# Redesigning a minibinder against an SRPBCC family protein

The target was an SRPBCC family protein from Protaetiibacter.

Target sequence: MGEVSEAVFHIAARPRAVFDHLRDPRSYVGLSPLVVEARDIRTDDDGTVHYVAVERFRFLGFLRYDNRIRVTIRTVDAGGRLWVGGDVDSPGDVQLAYGYELTPDGHGTRLIDRIEVTAPWGLRRFALARASEVQHARGRILAERLGG

Starting binder: DDELLFLLLMLHLASQEYRRIVASGSDSPADREDLEGLRVFIVQQQAKIVKYLRKNYGEDAADAFRRAQ

Backbone model:
């Protein structure tokens, strides 16, 4: 069973604006801090969007590694619910399921950011720690982008 | 060589996390379990890298990596 991290953010933008931003793969460039490119964008017959995110890692002072991950985006826009989420398939048997629940919060949006990370034994807390760091950075950047 | 770079990245990130937990000074059962899991993973990852280097870059490269560990 996977490990879960959940964070709540306030975005000074209407829920529809946040929804439209988060369902666009290109928005994630720089929003997920390591992502430098979104490519191979396509939509399945059922409406699921697929793309490849290129994450750029720099380590040991000089090494650069571009990690290519497969991402899906699914949406719910029905019955008053606005949700954007999907799956990330990463090398090393790490899988991440993500979701953003969007509800009105005054003149803005309450965003509940939930991720579930599945990783091999011994790596679960490590993988969750990395994912949680990205989660919090993304929430901060999103609030800055849309809240002005 | 993406395969080698990926192996090195995984070793780097696991080692960084190991050091972070050690530096925290925590003695909790959860942190001890995490450290043991990371220790095992790091050893396995180092062995994978040595084997990969020996096969694809020769004994001198593998030896250099072992000395740097």
């Amino acid at each position: 069973m996977g490990e879960v991290s959940e964070a709540v953010f306030h975005i000074a933008a209407r829920p529809r604006a946040v929804f439209d931003h988060l369902r666009d793969p290109r928005s994630y460039v720089g929003l997920s801090p390591l992502v430098v490119e979104a490519r191979d964008i396509r939509t399945d017959d059922d409406g699921t969007v697929h793309y490849v995110a290129v994450e750029r890692f720099r380590f040991l002072g000089f090494l650069r590694y571009d990690n290519r991950i497969r991402v899906t985006i699914r949406t719910v826009d029905a019955g008053g619910r606005l949700w954007v989420g999907g799956d990330v398939d990463s090398p090393g048997d790490v899988q991440l399921a993500y979701g953003y629940e969007l509800t009105p919060d005054g003149h803005g949006t309450r965003l509940i950011d939930r991720i579930e990370v599945t990783a091999p034994w011994g790596l679960r807390r490590f993988a969750l720690a990395r994912a949680s760091e990205v989660q919090h950075a993304r929430g901060r950047i999103l609030a800055e982008r849309l809240g002005g | 060589d993406d395969e080698l770079l990926f192996l090195l990245l995984m070793l780097h990130l696991a080692s960084q996390e190991y050091r972070r937990i050690v530096a925290s000074g925590s003695d909790s059962p959860a942190d001890r379990e995490d450290l043991e899991g990371l220790r095992v993973f790091i050893v396995q990852q180092q062995a994978k890298i040595v084997k990969y280097l020996r096969k694809n870059y020769g004994e001198d490269a593998a030896d250099a990596f072992r000395r740097a560990q």

All structures and binding outcomes here are predictions, with no measured affinities behind them.

## Step 1: D34->Y

With D34->Y, in the binder's second helix, computed binding went up sharply. The aspartate had formed a salt bridge with target R125. Tyrosine gave that up but still lay against R125, and it also reached target F126, packing on it and hydrogen bonding to its backbone. The broader aromatic contact apparently outweighed the lost charge pair, and this became the working design.

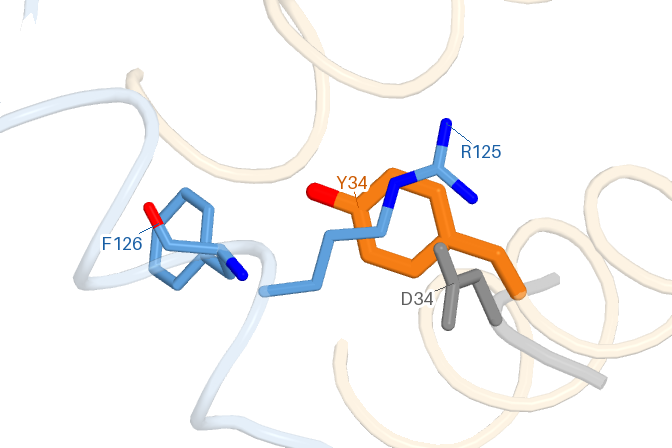
D34->Y beside target R125 and F126, with the old side chain in gray, the new one in orange and target residues in blue. Only one of the repeated predictions is pictured each time, with dashes for its possible hydrogen bonds; the description keeps to bonds found in a majority of the models.

## Step 2: L13->F/E17->Q/E33->D

Computed binding fell steeply with L13->F/E17->Q/E33->D. In the first helix, binder L13 had rested on target F126 and R130, while E17 touched F126 and paired with R130. Binder E33, in the second helix, had no lasting contact. The variant could not be placed reliably. Crowding at 13 or the lost charge at 17 could have been responsible, but neither was tested alone. The set was dropped.

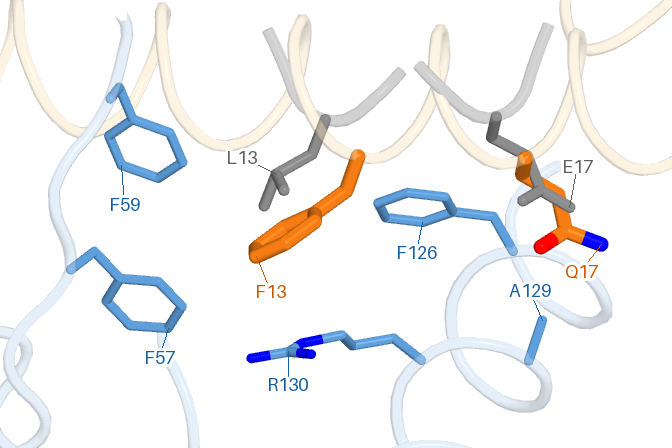
L13->F/E17->Q with target F57, F59, F126, A129 and R130.

## Step 3: L9->N

L9->N, in the first helix, sent computed binding far down. The leucine had sat against three target aromatics, F57, F59 and Y65, and with asparagine no dependable complex emerged. A polar amide is costly to take out of water, which may have been more than this version of the binder could afford. The working design stayed as it was.

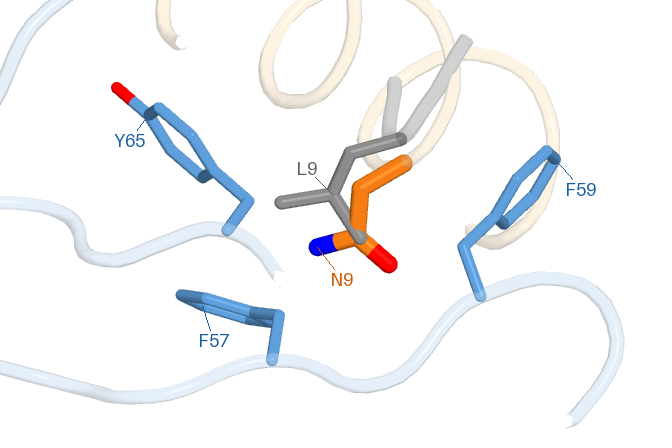
L9->N with target F57, F59 and Y65.

## Step 4: L9->N/A14->V/V40->A

Computed binding went up with L9->N/A14->V/V40->A, and all three changes were carried forward. Binder N9 now met the same three aromatics as the leucine had. Where binder A14 had only grazed target F126, valine packed against both L123 and F126, and A40 in the second helix brushed target W121. Elsewhere, binder L13 moved from target F126 to F57, while binder D2 and L5 stopped packing on target Y65 and L63, respectively.

Since L9->N alone had been so damaging, one or both companions presumably compensated. The added nonpolar contact of V14 was a plausible cause, but its effect could not be separated from that of A40.

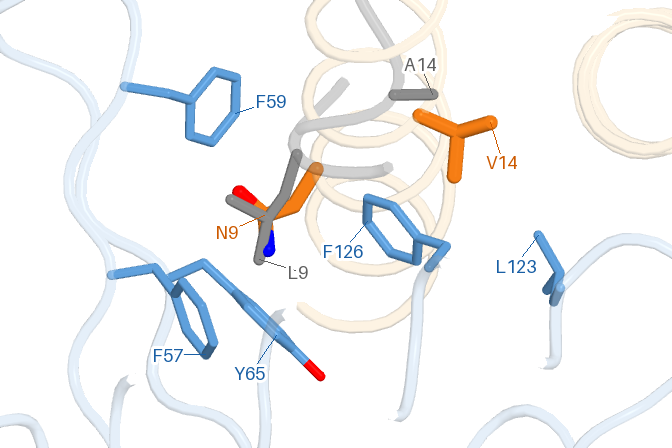
L9->N/A14->V with target F57, F59, Y65, L123 and F126.

## Step 5: D31->S

D31->S, in the second helix, lowered computed binding greatly. The aspartate had made a salt bridge with target R125, which the short, neutral serine hardly reached. With the acid at binder position 34 already gone, this probably left the arginine without a charged partner. D31 was retained.

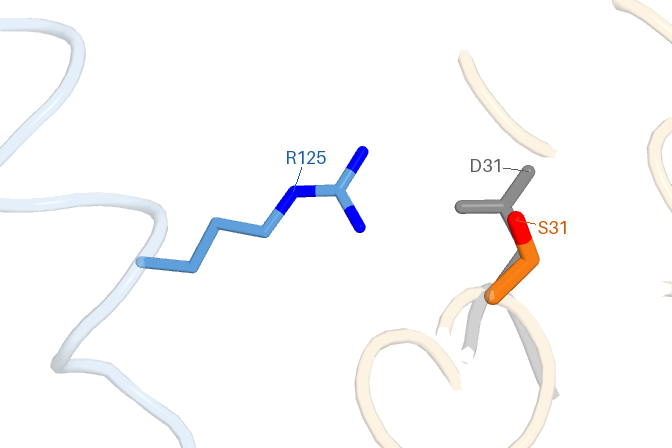
D31->S beside target R125.

## Step 6: Y34->D

The reversion Y34->D took computed binding down sharply. Aspartate recovered its salt bridge with target R125 but lost the packing on F126. Other contacts shifted both ways: binder F6 gained target N67, for example, while binder N9 and L13 left target F57. As in the first step, covering F126 seemed worth more than another acid near R125, and Y34 stayed.

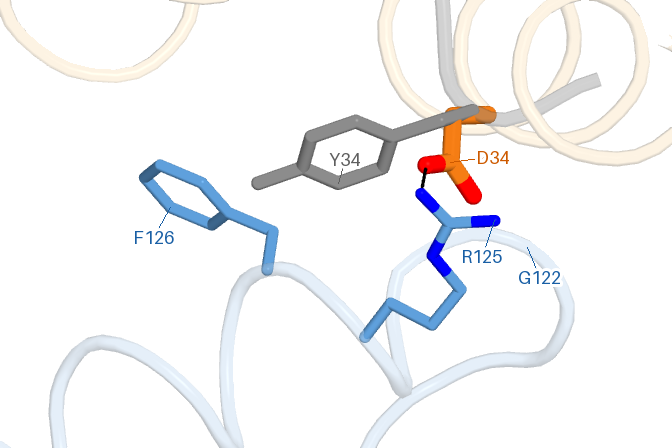
Y34->D with target G122, R125 and F126.

## Step 7: F41->R

After F41->R, in the second helix, computed binding dropped a long way. The phenylalanine had leaned on target L123, and the arginine variant had no trustworthy binding position. A leucine offers nothing to balance a positive charge, so the change likely spoiled a hydrophobic contact. It was discarded.

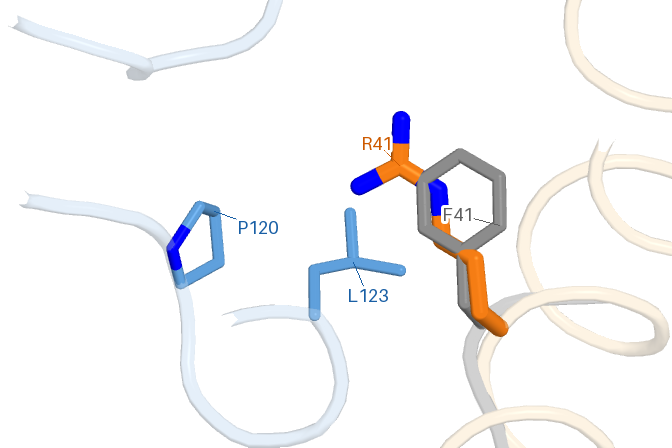
F41->R laid onto the earlier design's pose, with target P120 and L123.

## Step 8: L38->F

L38->F, also in the second helix, brought a large fall in computed binding. The leucine had only skimmed target G122, L123 and F126, yet with phenylalanine the arrangement of the complex became uncertain. Light contact need not mean spare room, and the rigid ring may not have fitted. L38 was kept.

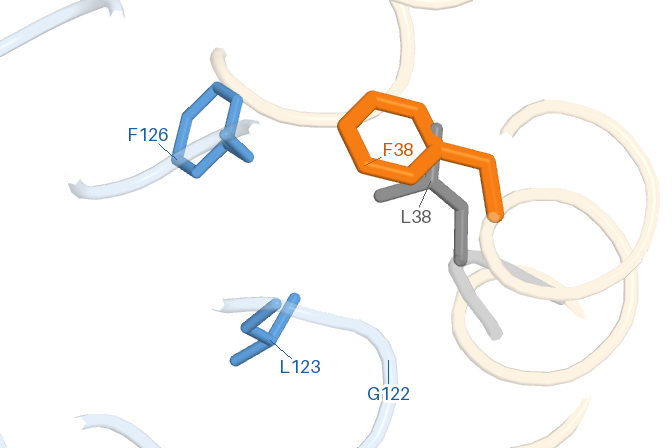
L38->F with target G122, L123 and F126.

## Step 9: H12->V

Computed binding was essentially unchanged by H12->V in the first helix. Histidine and valine both packed against target F59, suggesting that this contact needed neither a ring nor polar atoms. The working design kept H12.

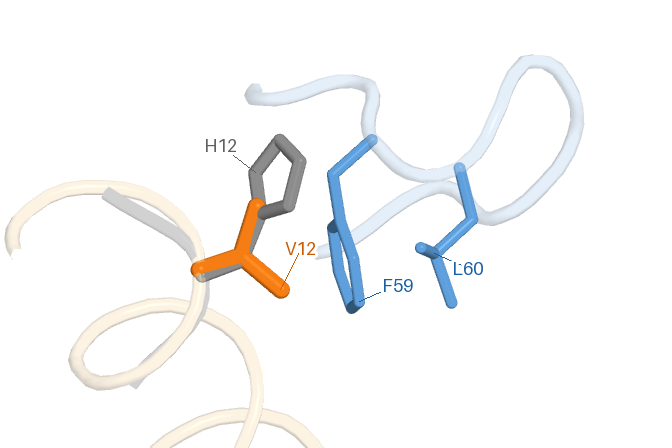
H12->V with target F59 and L60.

## Step 10: Y34->I

With Y34->I, computed binding went down steeply. Tyrosine had spanned target R125 and F126, whereas the isoleucine variant could not be positioned with confidence. Together with the aspartate result, this suggested that hydrophobicity alone was not enough and that tyrosine's reach, flat ring or hydroxyl mattered. The change was set aside.

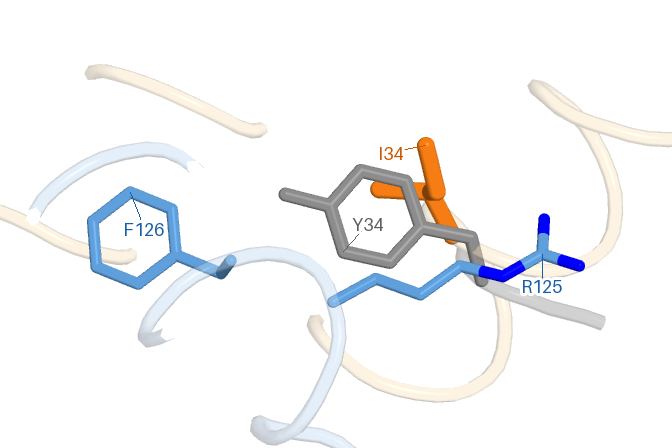
Y34->I beside target R125 and F126.

## Step 11: L5->Y

L5->Y, early in the first helix, lowered computed binding and was not adopted. Either side chain lay against target Y65, but with tyrosine, binder N9 and L13 both lost target F57. The larger ring may have nudged the helix without gaining anything in return.

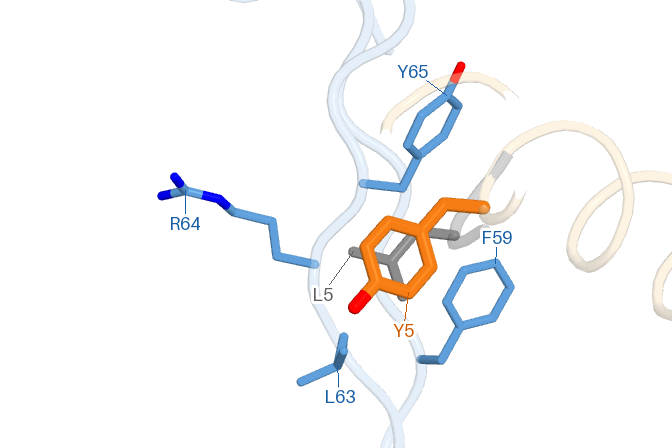
L5->Y with target F59, L63, R64 and Y65.

## Step 12: L13->M

Computed binding rose with L13->M, which joined the working design. The local contacts did not explain why: leucine had packed on target F57, while methionine only grazed F126, and binder N9 lost F57 too. The gains lay near the start of the helix, where binder D2 packed on target Y65 and hydrogen bonded to the backbone of D66, and binder L5 regained target L63. The flexible methionine perhaps let that end settle closer.

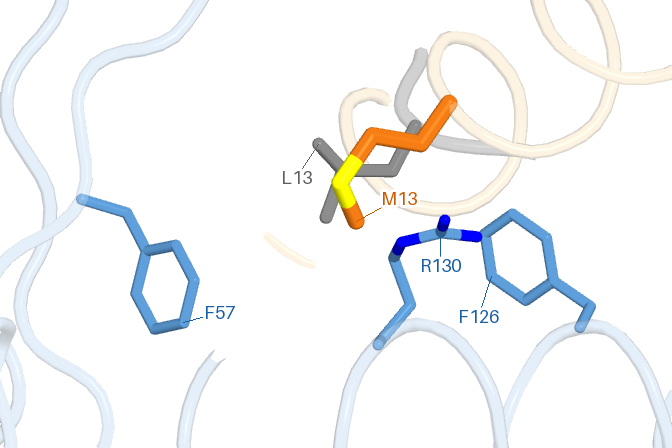
L13->M with target F57, F126 and R130.

## Step 13: D2->V

D2->V took computed binding down. The aspartate had engaged the target through packing on Y65, a hydrogen bond to the D66 backbone and a salt bridge with R68. Valine, whose side chain can make neither polar interaction, merely brushed D66. That loss likely explained the decline, and D2 remained.

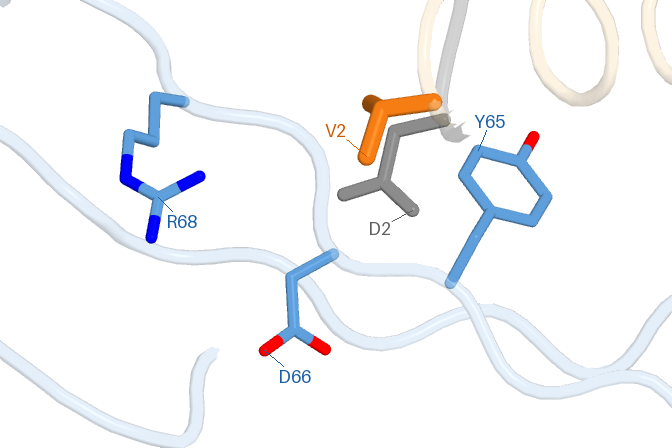
D2->V with target Y65, D66 and R68.

## Step 14: L38->R

Computed binding plunged with L38->R. In place of leucine's light contact with target G122, L123 and F126, there was no reliable complex to inspect. Arginine is long and charged, and with the phenylalanine result this pointed to a confined, nonpolar site. Leucine again stayed.

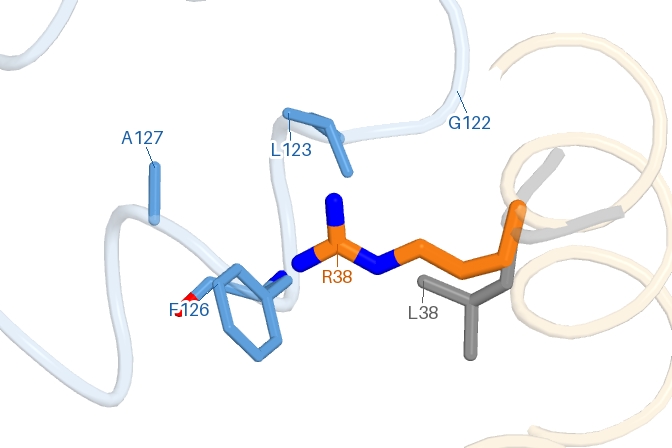
L38->R laid onto the earlier design's pose, with target G122, L123, F126 and A127.

## Step 15: L5->M

With L5->M, computed binding declined, and the change was dropped. Leucine had bridged target L63 and Y65. Methionine held only Y65, and neighboring binder F6 lost its own contact with that ring. As tyrosine had also fared worse, leucine's compact, branched shape seemed to seat this part of the helix better.

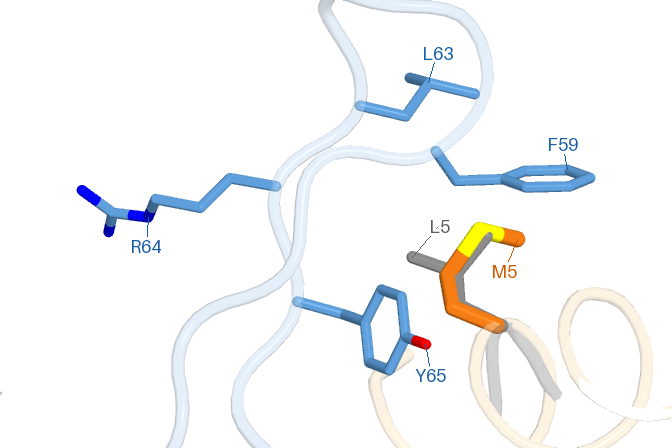
L5->M with target F59, L63, R64 and Y65.

## Step 16: E17->D/F41->Y/Q45->I

E17->D/F41->Y/Q45->I left computed binding about level. Binder D17 still met target F126, binder Y41 still met target L123, and position 45 in the second helix made no persistent contact either way. Binder N9 and M13 gained target F57, and binder H12 gained target L60, while D2 and L5 lost the contacts won in step 12. These shifts may have cancelled out, and the set was not carried forward.

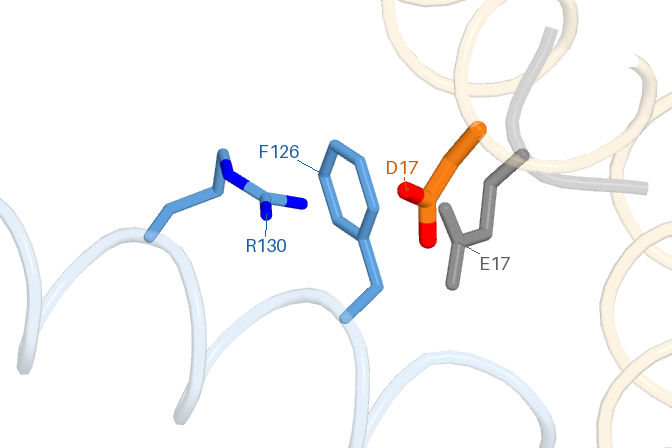
E17->D with target F126 and R130.

## Step 17: D2->G

Computed binding went down with D2->G. Glycine scarcely touched target Y65 and lost the links to D66 and R68, while binder L5 came away from target L63. As with valine, the missing carboxylate was the likely cause, so D2 was kept.

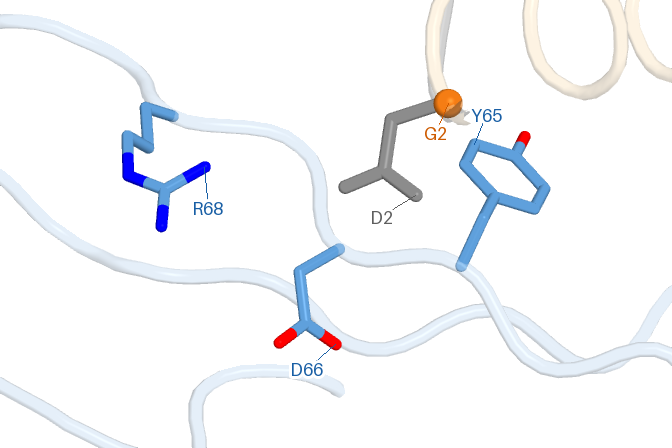
D2->G with target Y65, D66 and R68.

## Step 18: A30->W

A30->W, in the second helix, made no appreciable difference to computed binding. Alanine and tryptophan each made only glancing contact with target R125, so the large ring probably pointed toward solvent. The working design kept alanine.

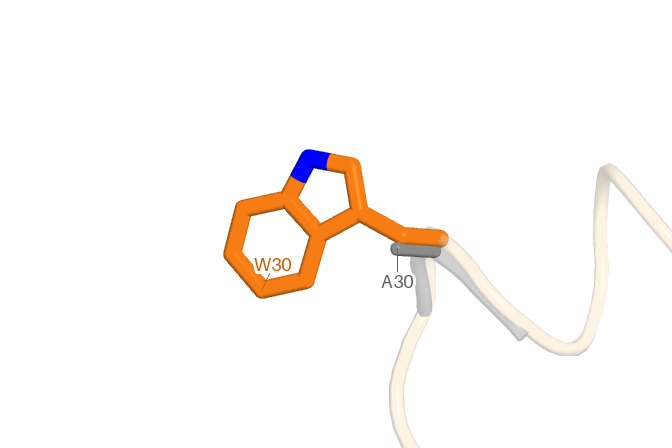
A30->W, with no target residue close enough to be drawn.

## The final design

The best design was the one reached in step 12. It carried L9->N/L13->M/A14->V/D34->Y/V40->A, with a confidently modelled interface and computed binding far above that of the start.

Final binder: DDELLFLLNMLHMVSQEYRRIVASGSDSPADREYLEGLRAFIVQQQAKIVKYLRKNYGEDAADAFRRAQ

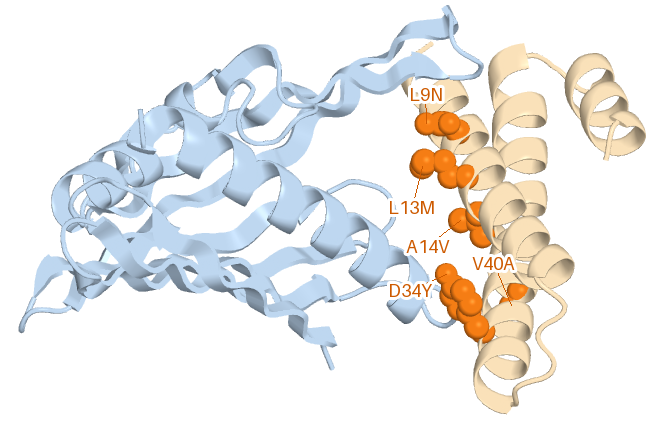
The whole final complex, with the target in pale blue, the binder in pale orange and side chains that differ from the start as orange spheres.

## What this target wants from a binder

The predictions favored a binder that covered two largely nonpolar patches, with an acid paired to an arginine beside each. On the target's strands, F59, L63 and Y65 were covered by binder L5, F6, L8, N9 and H12, while binder D2 reached target R68 and the D66 backbone. Position 2 preferred aspartate to valine or glycine, position 5 preferred leucine to tyrosine or methionine, and position 12 tolerated valine. Methionine beat leucine at 13, perhaps indirectly. N9 was favorable only as part of the set with V14 and A40.

Around target W121, L123, R125 and F126, the predictions favored binder tyrosine at 34, aspartate at 31, leucine at 38 and an aromatic at 41, with V14, E17 and A40 adding contact. They weighed heavily against removing the acid at 31, replacing Y34 with aspartate or isoleucine, enlarging 38, or putting arginine at 38 or 41. Extra bulk at the peripheral position 30 brought no predicted benefit.